# A nanobody and a WGR domain-containing protein

The target, a WGR domain-containing protein from unclassified Caudoviricetes: MTHMREYKPRRASKRWLDGDCPAGVLAIFDNPKFGDRYTVFYAEVITYEGDRHKYIGYRGMSAAPCDPQGVGLYSEMEAHAAANYRYFNSKKACKWTDLPEAVKNLVRHDLAKDTPPMKLKETE

The starting nanobody, numbered sequentially along its chain: QVQLVESGGGLVQAGGSLRLSCAASGSSVSLNNMGWYRQAPGKQRELVAAIFSNGRIYYADSVKGRFTLSRDNAKNTVYLQMNSLKPEDTAVYYCNVKGRRNYWGQGTQVTVSS

Backbone model:
Amino acid sequence: MTHMREYKPRRASKRWLDGDCPAGVLAIFDNPKFGDRYTVFYAEVITYEGDRHKYIGYRGMSAAPCDPQGVGLYSEMEAHAAANYRYFNSKKACKWTDLPEAVKNLVRHDLAKDTPPMKLKETE
Amino acid sequence: QVQLVESGGGLVQAGGSLRLSCAASGSSVSLNNMGWYRQAPGKQRELVAAIFSNGRIYYADSVKGRFTLSRDNAKNTVYLQMNSLKPEDTAVYYCNVKGRRNYWGQGTQVTVSS
Repeated sequence: MTHMREYKPRRASKRWLDGDCPAGVLAIFDNPKFGDRYTVFYAEVITYEGDRHKYIGYRGMSAAPCDPQGVGLYSEMEAHAAANYRYFNSKKACKWTDLPEAVKNLVRHDLAKDTPPMKLKETE
Repeated sequence: QVQLVESGGGLVQAGGSLRLSCAASGSSVSLNNMGWYRQAPGKQRELVAAIFSNGRIYYADSVKGRFTLSRDNAKNTVYLQMNSLKPEDTAVYYCNVKGRRNYWGQGTQVTVSS
């Protein structure tokens, strides 16, 4: 029987998670060519009963994600996919203090509800 | 993948009411921007009402006071209660979620006769 290791993603360094960045933020990316320019990954590992996979929540946001033309979709990906994303997008890492205030406010709103934001598969 | 299914449209007399439903899968209505748009023949699609990820609600001026947007998190469904309907409200109504791409339902027809 192989050892089962609990998946614990490494948070981005304090270089990126600077200022008053909440503890619930895992990593931040800025990809200015996309409408969902700012990507924030959340630190909490999500699991579901009967599903062996582990998931990481994230939100892709425009600069004003809660405006009529804003983008702010919350999603989940498998934890290994999140690790791959961070590897391949390492040069797009972004400081918390460089995020638009509206983006930071939505992240704070997410974390005030739950840590992480609510599971997508909570319905029966 | 996000999937959206609208229902509740139909034919109604002016002054009447309808309630539209948008059932979502692959996306949480409580976590995302959920919007209702409408499109009348020969017109551009227009935003009617939206509830944003932070809970703020927007209504177009033409529907303020007559339409009410709500959500039921347990059913992962957004509702648009349409009261005091006018012939000008006649359109196909679409539910929308915006991410990297826009996700749309197939629409539900609302027809308001005078």

All structures and outcomes described here were predicted by a model, and none was measured in an experiment.

## Around the target's central loop and Y74

Round 1 modified the binder through N33Y, and its predicted affinity fell. N33, in CDR1, had donated a hydrogen bond to the backbone of the target's P65. The variant could not be placed with confidence, but a tyrosine ring was probably too large to take over from a short amide so close to the target's main chain. The starting design remained the running best.

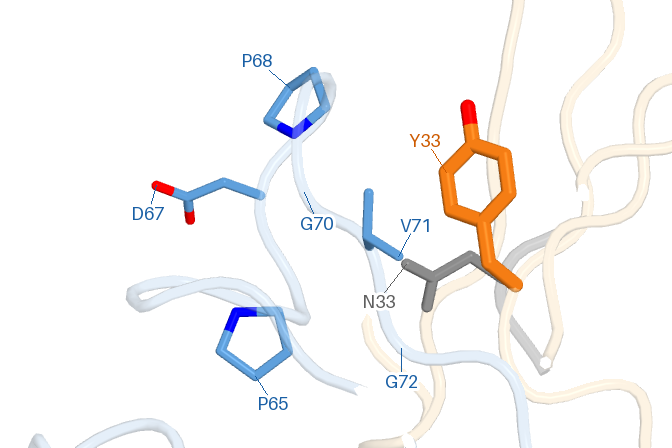
N33Y overlaid on the earlier pose, with the old side chain in gray, the new one in orange, and target residues including P65, D67 and P68 in blue. These views use one predicted model apiece and draw its polar contacts as dashes; the text counts only contacts that most of the models share.

In round 2, the Y103V change seemed to hurt predicted binding badly. This CDR3 tyrosine had only grazed the target's L73, and the valine variant had no reliable pose. So light a contact hardly explained the loss, though the ring may also have supported its own loop.

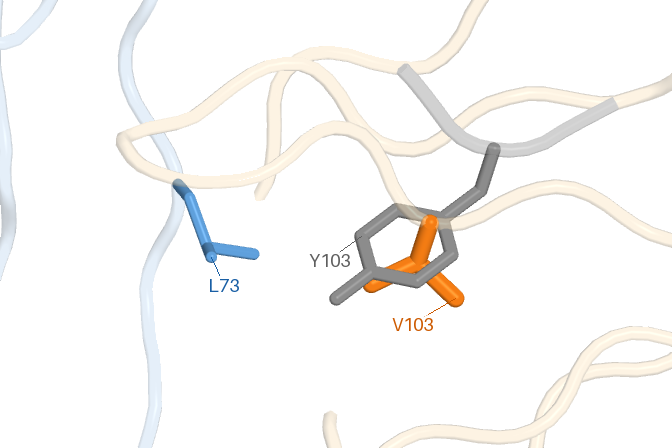
Y103V beside the target's L73.

In round 3, the modelled interaction between the target and the G99A variant suffered greatly. G99, in CDR3, had lain lightly against the target's V71 and L73. Adding just a methyl group left the binding pose uncertain, suggesting either little spare room or a backbone shape that only glycine adopts easily.

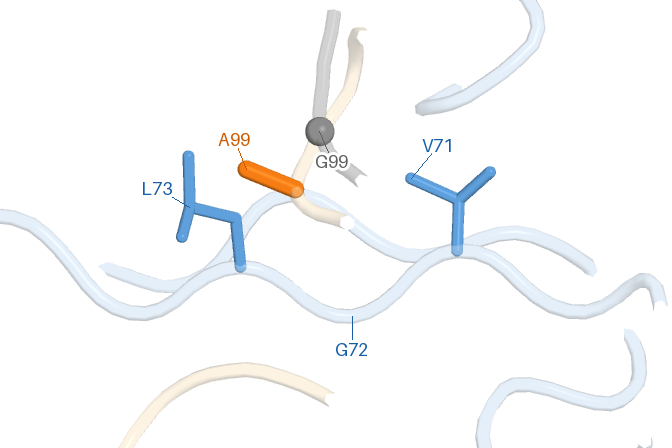
G99A overlaid on the earlier pose, near the target's V71, G72 and L73.

According to the structural model, N32S in round 4 sharply decreased binding. The CDR1 asparagine had rested against the target's L73 while hydrogen-bonding to the backbone of Y74. Serine is also polar, but it may have been too short to do both jobs, and no dependable complex emerged.

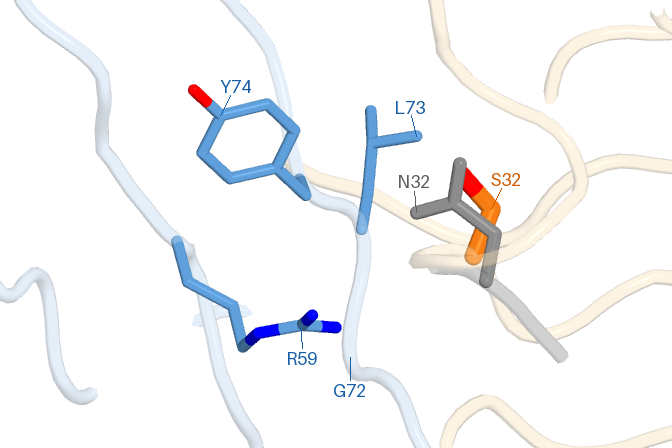
N32S with the target's R59, G72, L73 and Y74.

Round 5 evaluated L31D, and the prediction was strongly unfavorable. L31, in CDR1, had made a backbone hydrogen bond to the target's R59 and nestled against Y74 and M118. The variant's placement was unresolved. Even with an arginine nearby, a charged carboxylate was probably a poor substitute for leucine's fit against these largely nonpolar neighbors.

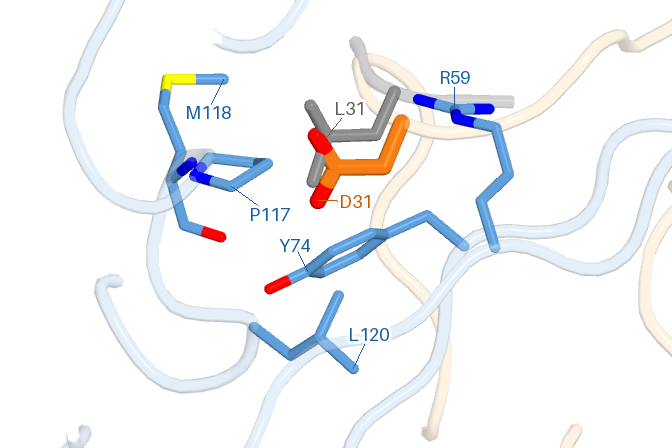
L31D overlaid on the earlier pose, among the target's R59, Y74, P117 and M118.

## Near the target's H109 and C-terminal stretch

With N54Q in round 6, the binder's computed affinity dropped. N54, in CDR2, had sat against the target's C66 and the helix residue H109. Glutamine keeps the amide and adds one methylene, so length was the likelier problem, although the model gave no trustworthy pose to confirm it.

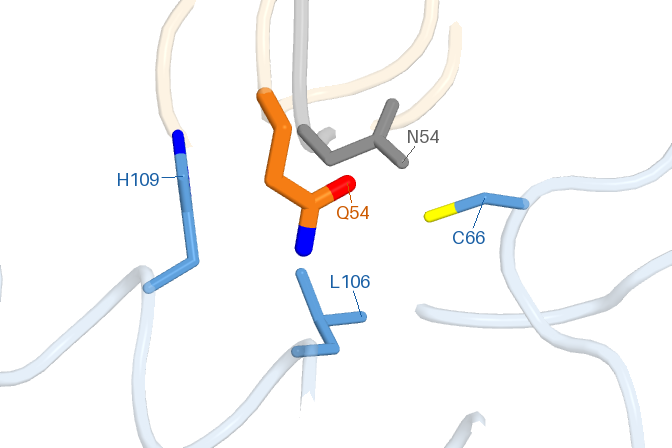
N54Q overlaid on the earlier pose, near the target's C66, L106 and H109.

The S30I change in round 7 appeared to weaken predicted binding. S30, in CDR1, had formed a hydrogen bond to the target's K113 through its backbone, and the variant had no well-defined pose. Isoleucine has the same backbone groups, so its bulk or the stiffness of its branched side chain may have been responsible.

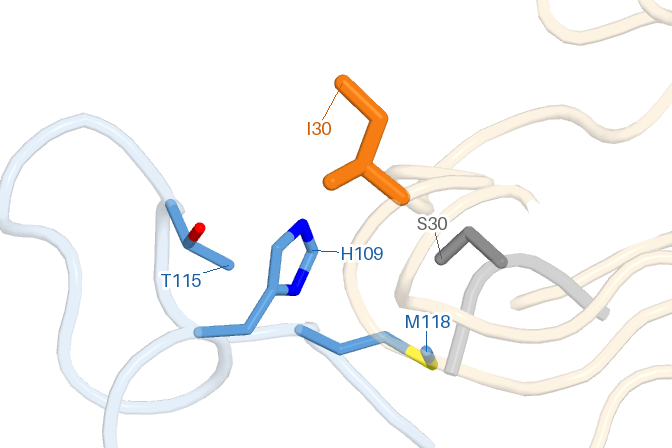
S30I with the target's H109, T115 and M118.

In round 8, the predicted interaction between the target and the S30G variant benefited. The backbone hydrogen bond to the target's K113 disappeared, and glycine kept only a faint contact with that residue. The contacts therefore did not explain the gain. Taken with S30I, it suggested that small size or backbone freedom mattered more here than the bond. The S30G design became the running best and the basis for the next mutations.

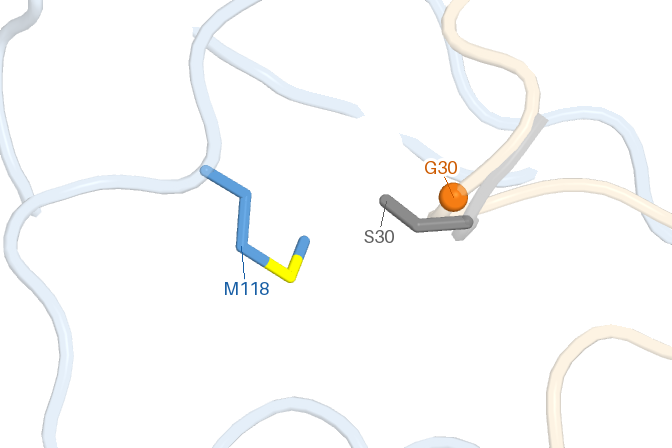
S30G near the target's M118.

By the model's estimate, L31Y in round 9 greatly reduced binding. In the running best, L31 still had its backbone bond to the target's R59 and still leaned on Y74. Tyrosine might have offered ring-to-ring packing, yet no credible pose was found. Together with L31D, this pointed to a site suited to leucine's size as well as its nonpolar character.

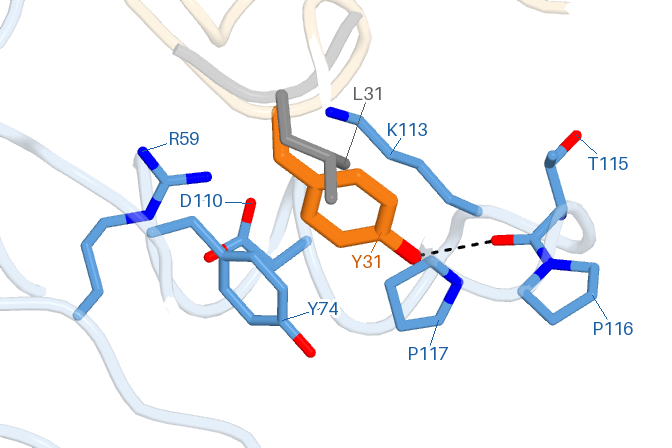
L31Y among target residues including R59, Y74, K113 and P117.

G26R was assessed in round 10, and the computed verdict was heavily against it. G26, at the start of CDR1, had just brushed the target's L120, and the variant's position was uncertain. That contact said little about the cause. Arginine may have crowded the site or restricted a bend that glycine allowed.

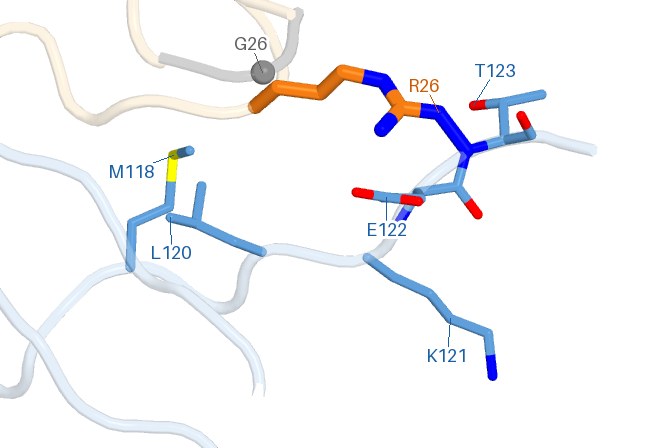
G26R beside the target's M118, L120, K121 and E122.

Round 11 introduced N32F, and predicted affinity fell steeply. N32 had continued to contact the target's L73 and bond to the Y74 backbone, whereas the variant could not be positioned reliably. Phenylalanine could in principle pack against leucine, but its side chain cannot make that hydrogen bond. With both a smaller polar residue and a larger nonpolar one disfavored, asparagine's combination of reach and polarity looked important.

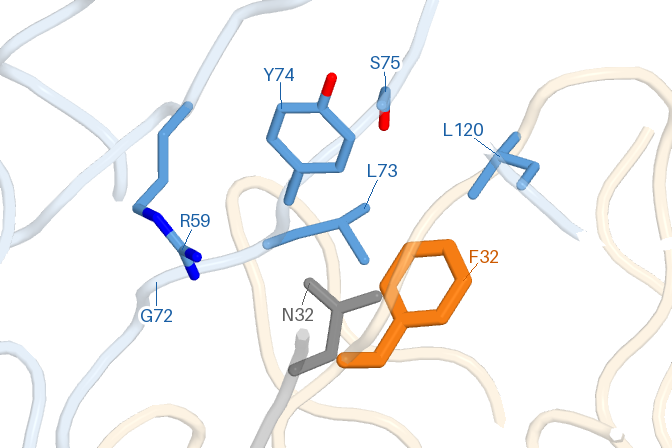
N32F overlaid on the earlier pose, near the target's R59, L73, Y74 and L120.

## CDR3 against the target's loops

In round 12, the R100V change looked very damaging to modelled binding. R100 had lain against the target's F34 and D36 and formed a salt bridge with D36. Arginine suits such a pair, offering a long, flat-ended side chain to the ring and a positive charge to the acid. Valine offers neither, which plausibly explained why the variant had no convincing pose.

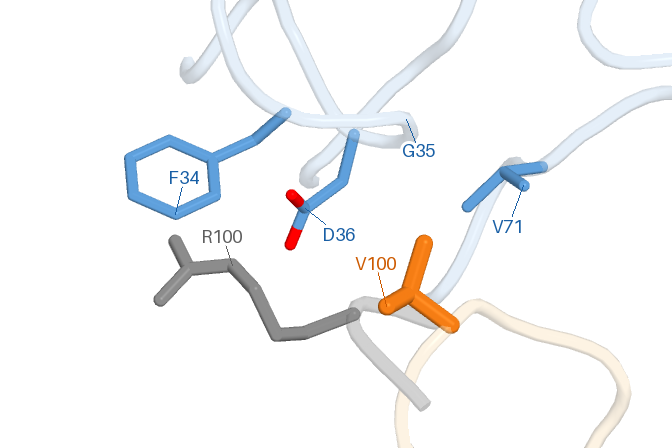
R100V with the target's F34, G35, D36 and V71.

The computed interaction with the K98R variant, in round 13, deteriorated severely. K98 had made glancing contacts along the target's loop, at P68 and from G70 to L73. Arginine preserved the charge, but the model could not settle on a complex. Its broader guanidinium tip may not have fitted where the slender lysine ran.

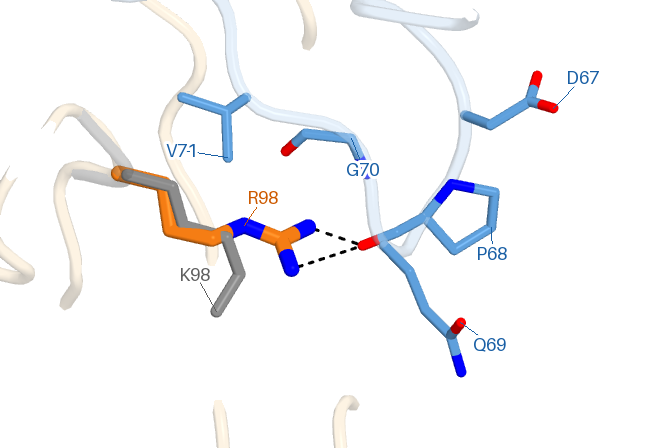
K98R alongside the target's loop from D67 to V71.

## CDR1 and CDR2 around the target's R59 and L120

According to the model, S28D in round 14 cut binding substantially. S28, in CDR1, had made only marginal contact with the target's L120, and the variant's pose was undetermined. The target's K119 and K121 might have been expected to welcome an acid, and the contacts left the loss unexplained.

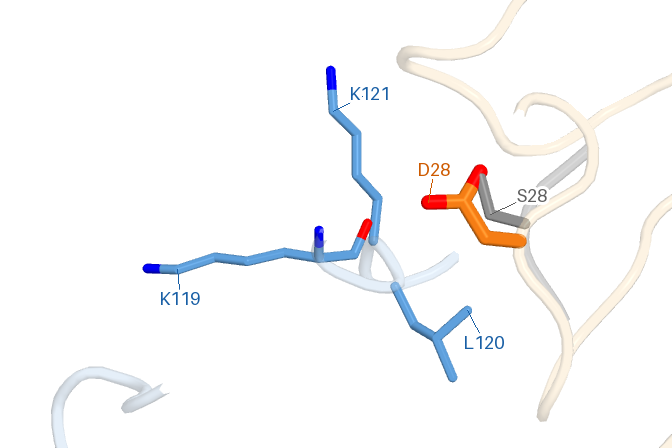
S28D overlaid on the earlier pose, beside the target's K119, L120 and K121.

Round 15 tested S53D, and the predicted effect was very unfavorable. S53, in CDR2, had hydrogen-bonded to the target's R59 and rested on L106. A salt bridge to R59 was conceivable, but no reliable pose supported one. Stripping water from a carboxylate next to the nonpolar L106 may have cost more than such a pairing could return.

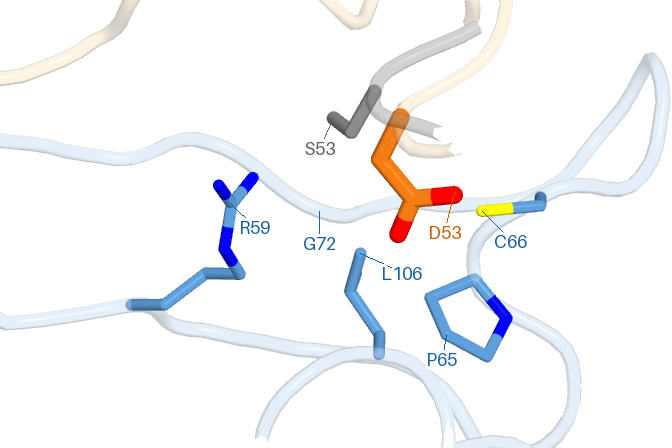
S53D overlaid on the earlier pose, near the target's R59, C66 and L106.

In round 16 the binder was modified through F52P, and its predicted affinity rose greatly. The CDR2 phenylalanine had spread across the target's C66, D67 and P68, while proline packed against C66 alone. Its neighbors lost contacts too: S53 gave up the target's R59 and L106, and N54 gave up C66.

The gains came elsewhere. The binder's framework residues V2 and L47 now packed against the target's L73 and Q69, respectively, and S27 in CDR1 made a hydrogen bond to the target's Y74 backbone. Replacing the large ring with a compact, rigid residue may have let the whole nanobody settle more favorably against the target. F52P joined S30G in the running best.

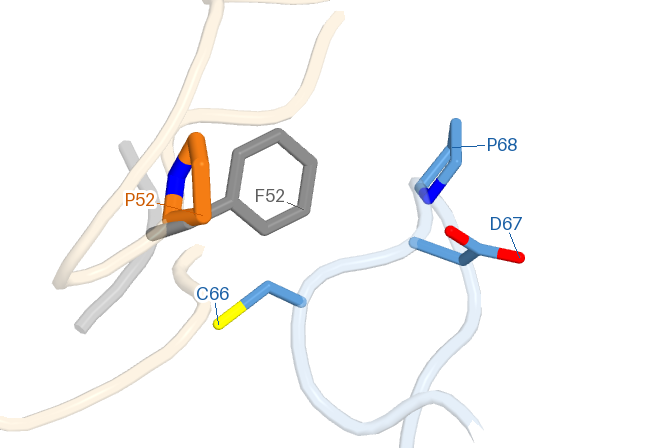
F52P against the target's C66, D67 and P68.

## CDR3 and CDR1 near the target's L73 and Y74

The G99D change in round 17 seemed to do great harm to predicted binding. G99 had lightly touched the target's D36, V71 and L73. The variant was modelled in a different pose, with the new aspartate close to the target's D110, a like charge. That repulsion may have contributed, but since neutral alanine had also fared badly, a need for glycine itself was the simpler inference.

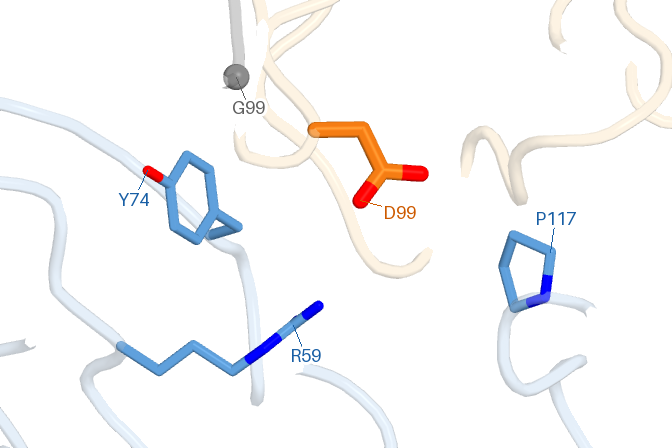
G99D with the earlier binder overlaid on the new pose, near the target's R59, Y74 and P117.

In round 18, the modelled interaction between the target and the L31I variant was much weakened. L31 had retained its backbone bond to the target's R59 and was now packed against Y74 and P117. Isoleucine matches leucine in size and hydrophobicity but branches nearer the backbone, and it yielded no secure pose. Across all three substitutions, this site appeared to select for leucine's particular shape.

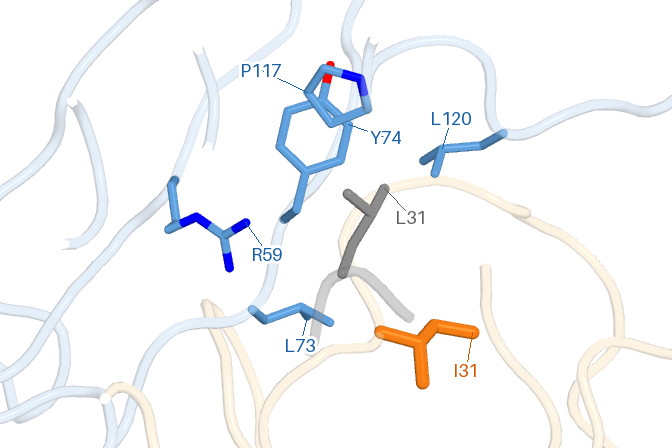
L31I overlaid on the earlier pose, among the target's R59, L73, Y74 and P117.

## The complex as a whole

The best design carried S30G and F52P. It had a confidently modelled interface and was predicted to bind far better than the starting nanobody.

Its sequence: QVQLVESGGGLVQAGGSLRLSCAASGSSVGLNNMGWYRQAPGKQRELVAAIPSNGRIYYADSVKGRFTLSRDNAKNTVYLQMNSLKPEDTAVYYCNVKGRRNYWGQGTQVTVSS

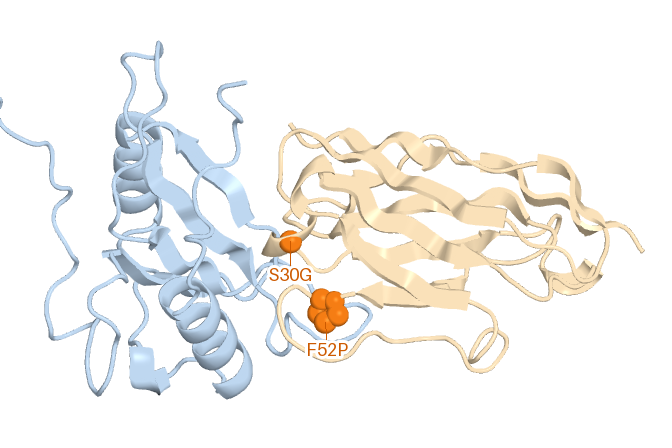
The whole final complex, with the target in pale blue, the binder in pale orange, and the side chains that differ from the start as orange spheres.

The predictions favored a binder that followed the target's loop from C66 to L73 and the adjoining Y74. In the final model, the binder's V2, N32, V97 and Y103 gathered around the target's L73, while L47, A50 and Y58 covered P68. Hydrogen bonds to the target's backbone came from S27 and N32 at Y74 and from N33 at D67. The binder's K98 lay along the target's Q69 and V71 and paired backbone to backbone with G72 and L73.

Among the side chains tried, the predictions preferred leucine at binder position 31 against the target's Y74 and P117, and short amides at 32, 33 and 54. In CDR3 they favored slender lysine at 98, arginine at 100 for the target's F34 and D36, and an aromatic ring at 103. They also favored compact residues, with glycine at 26, 30 and 99 and proline at 52, even where this meant giving up a local contact.

The predictions argued against added bulk in CDR1, against aspartate at 28, 31, 53 or 99, and against assuming that a similar residue would serve, as L31I, N54Q and K98R illustrated.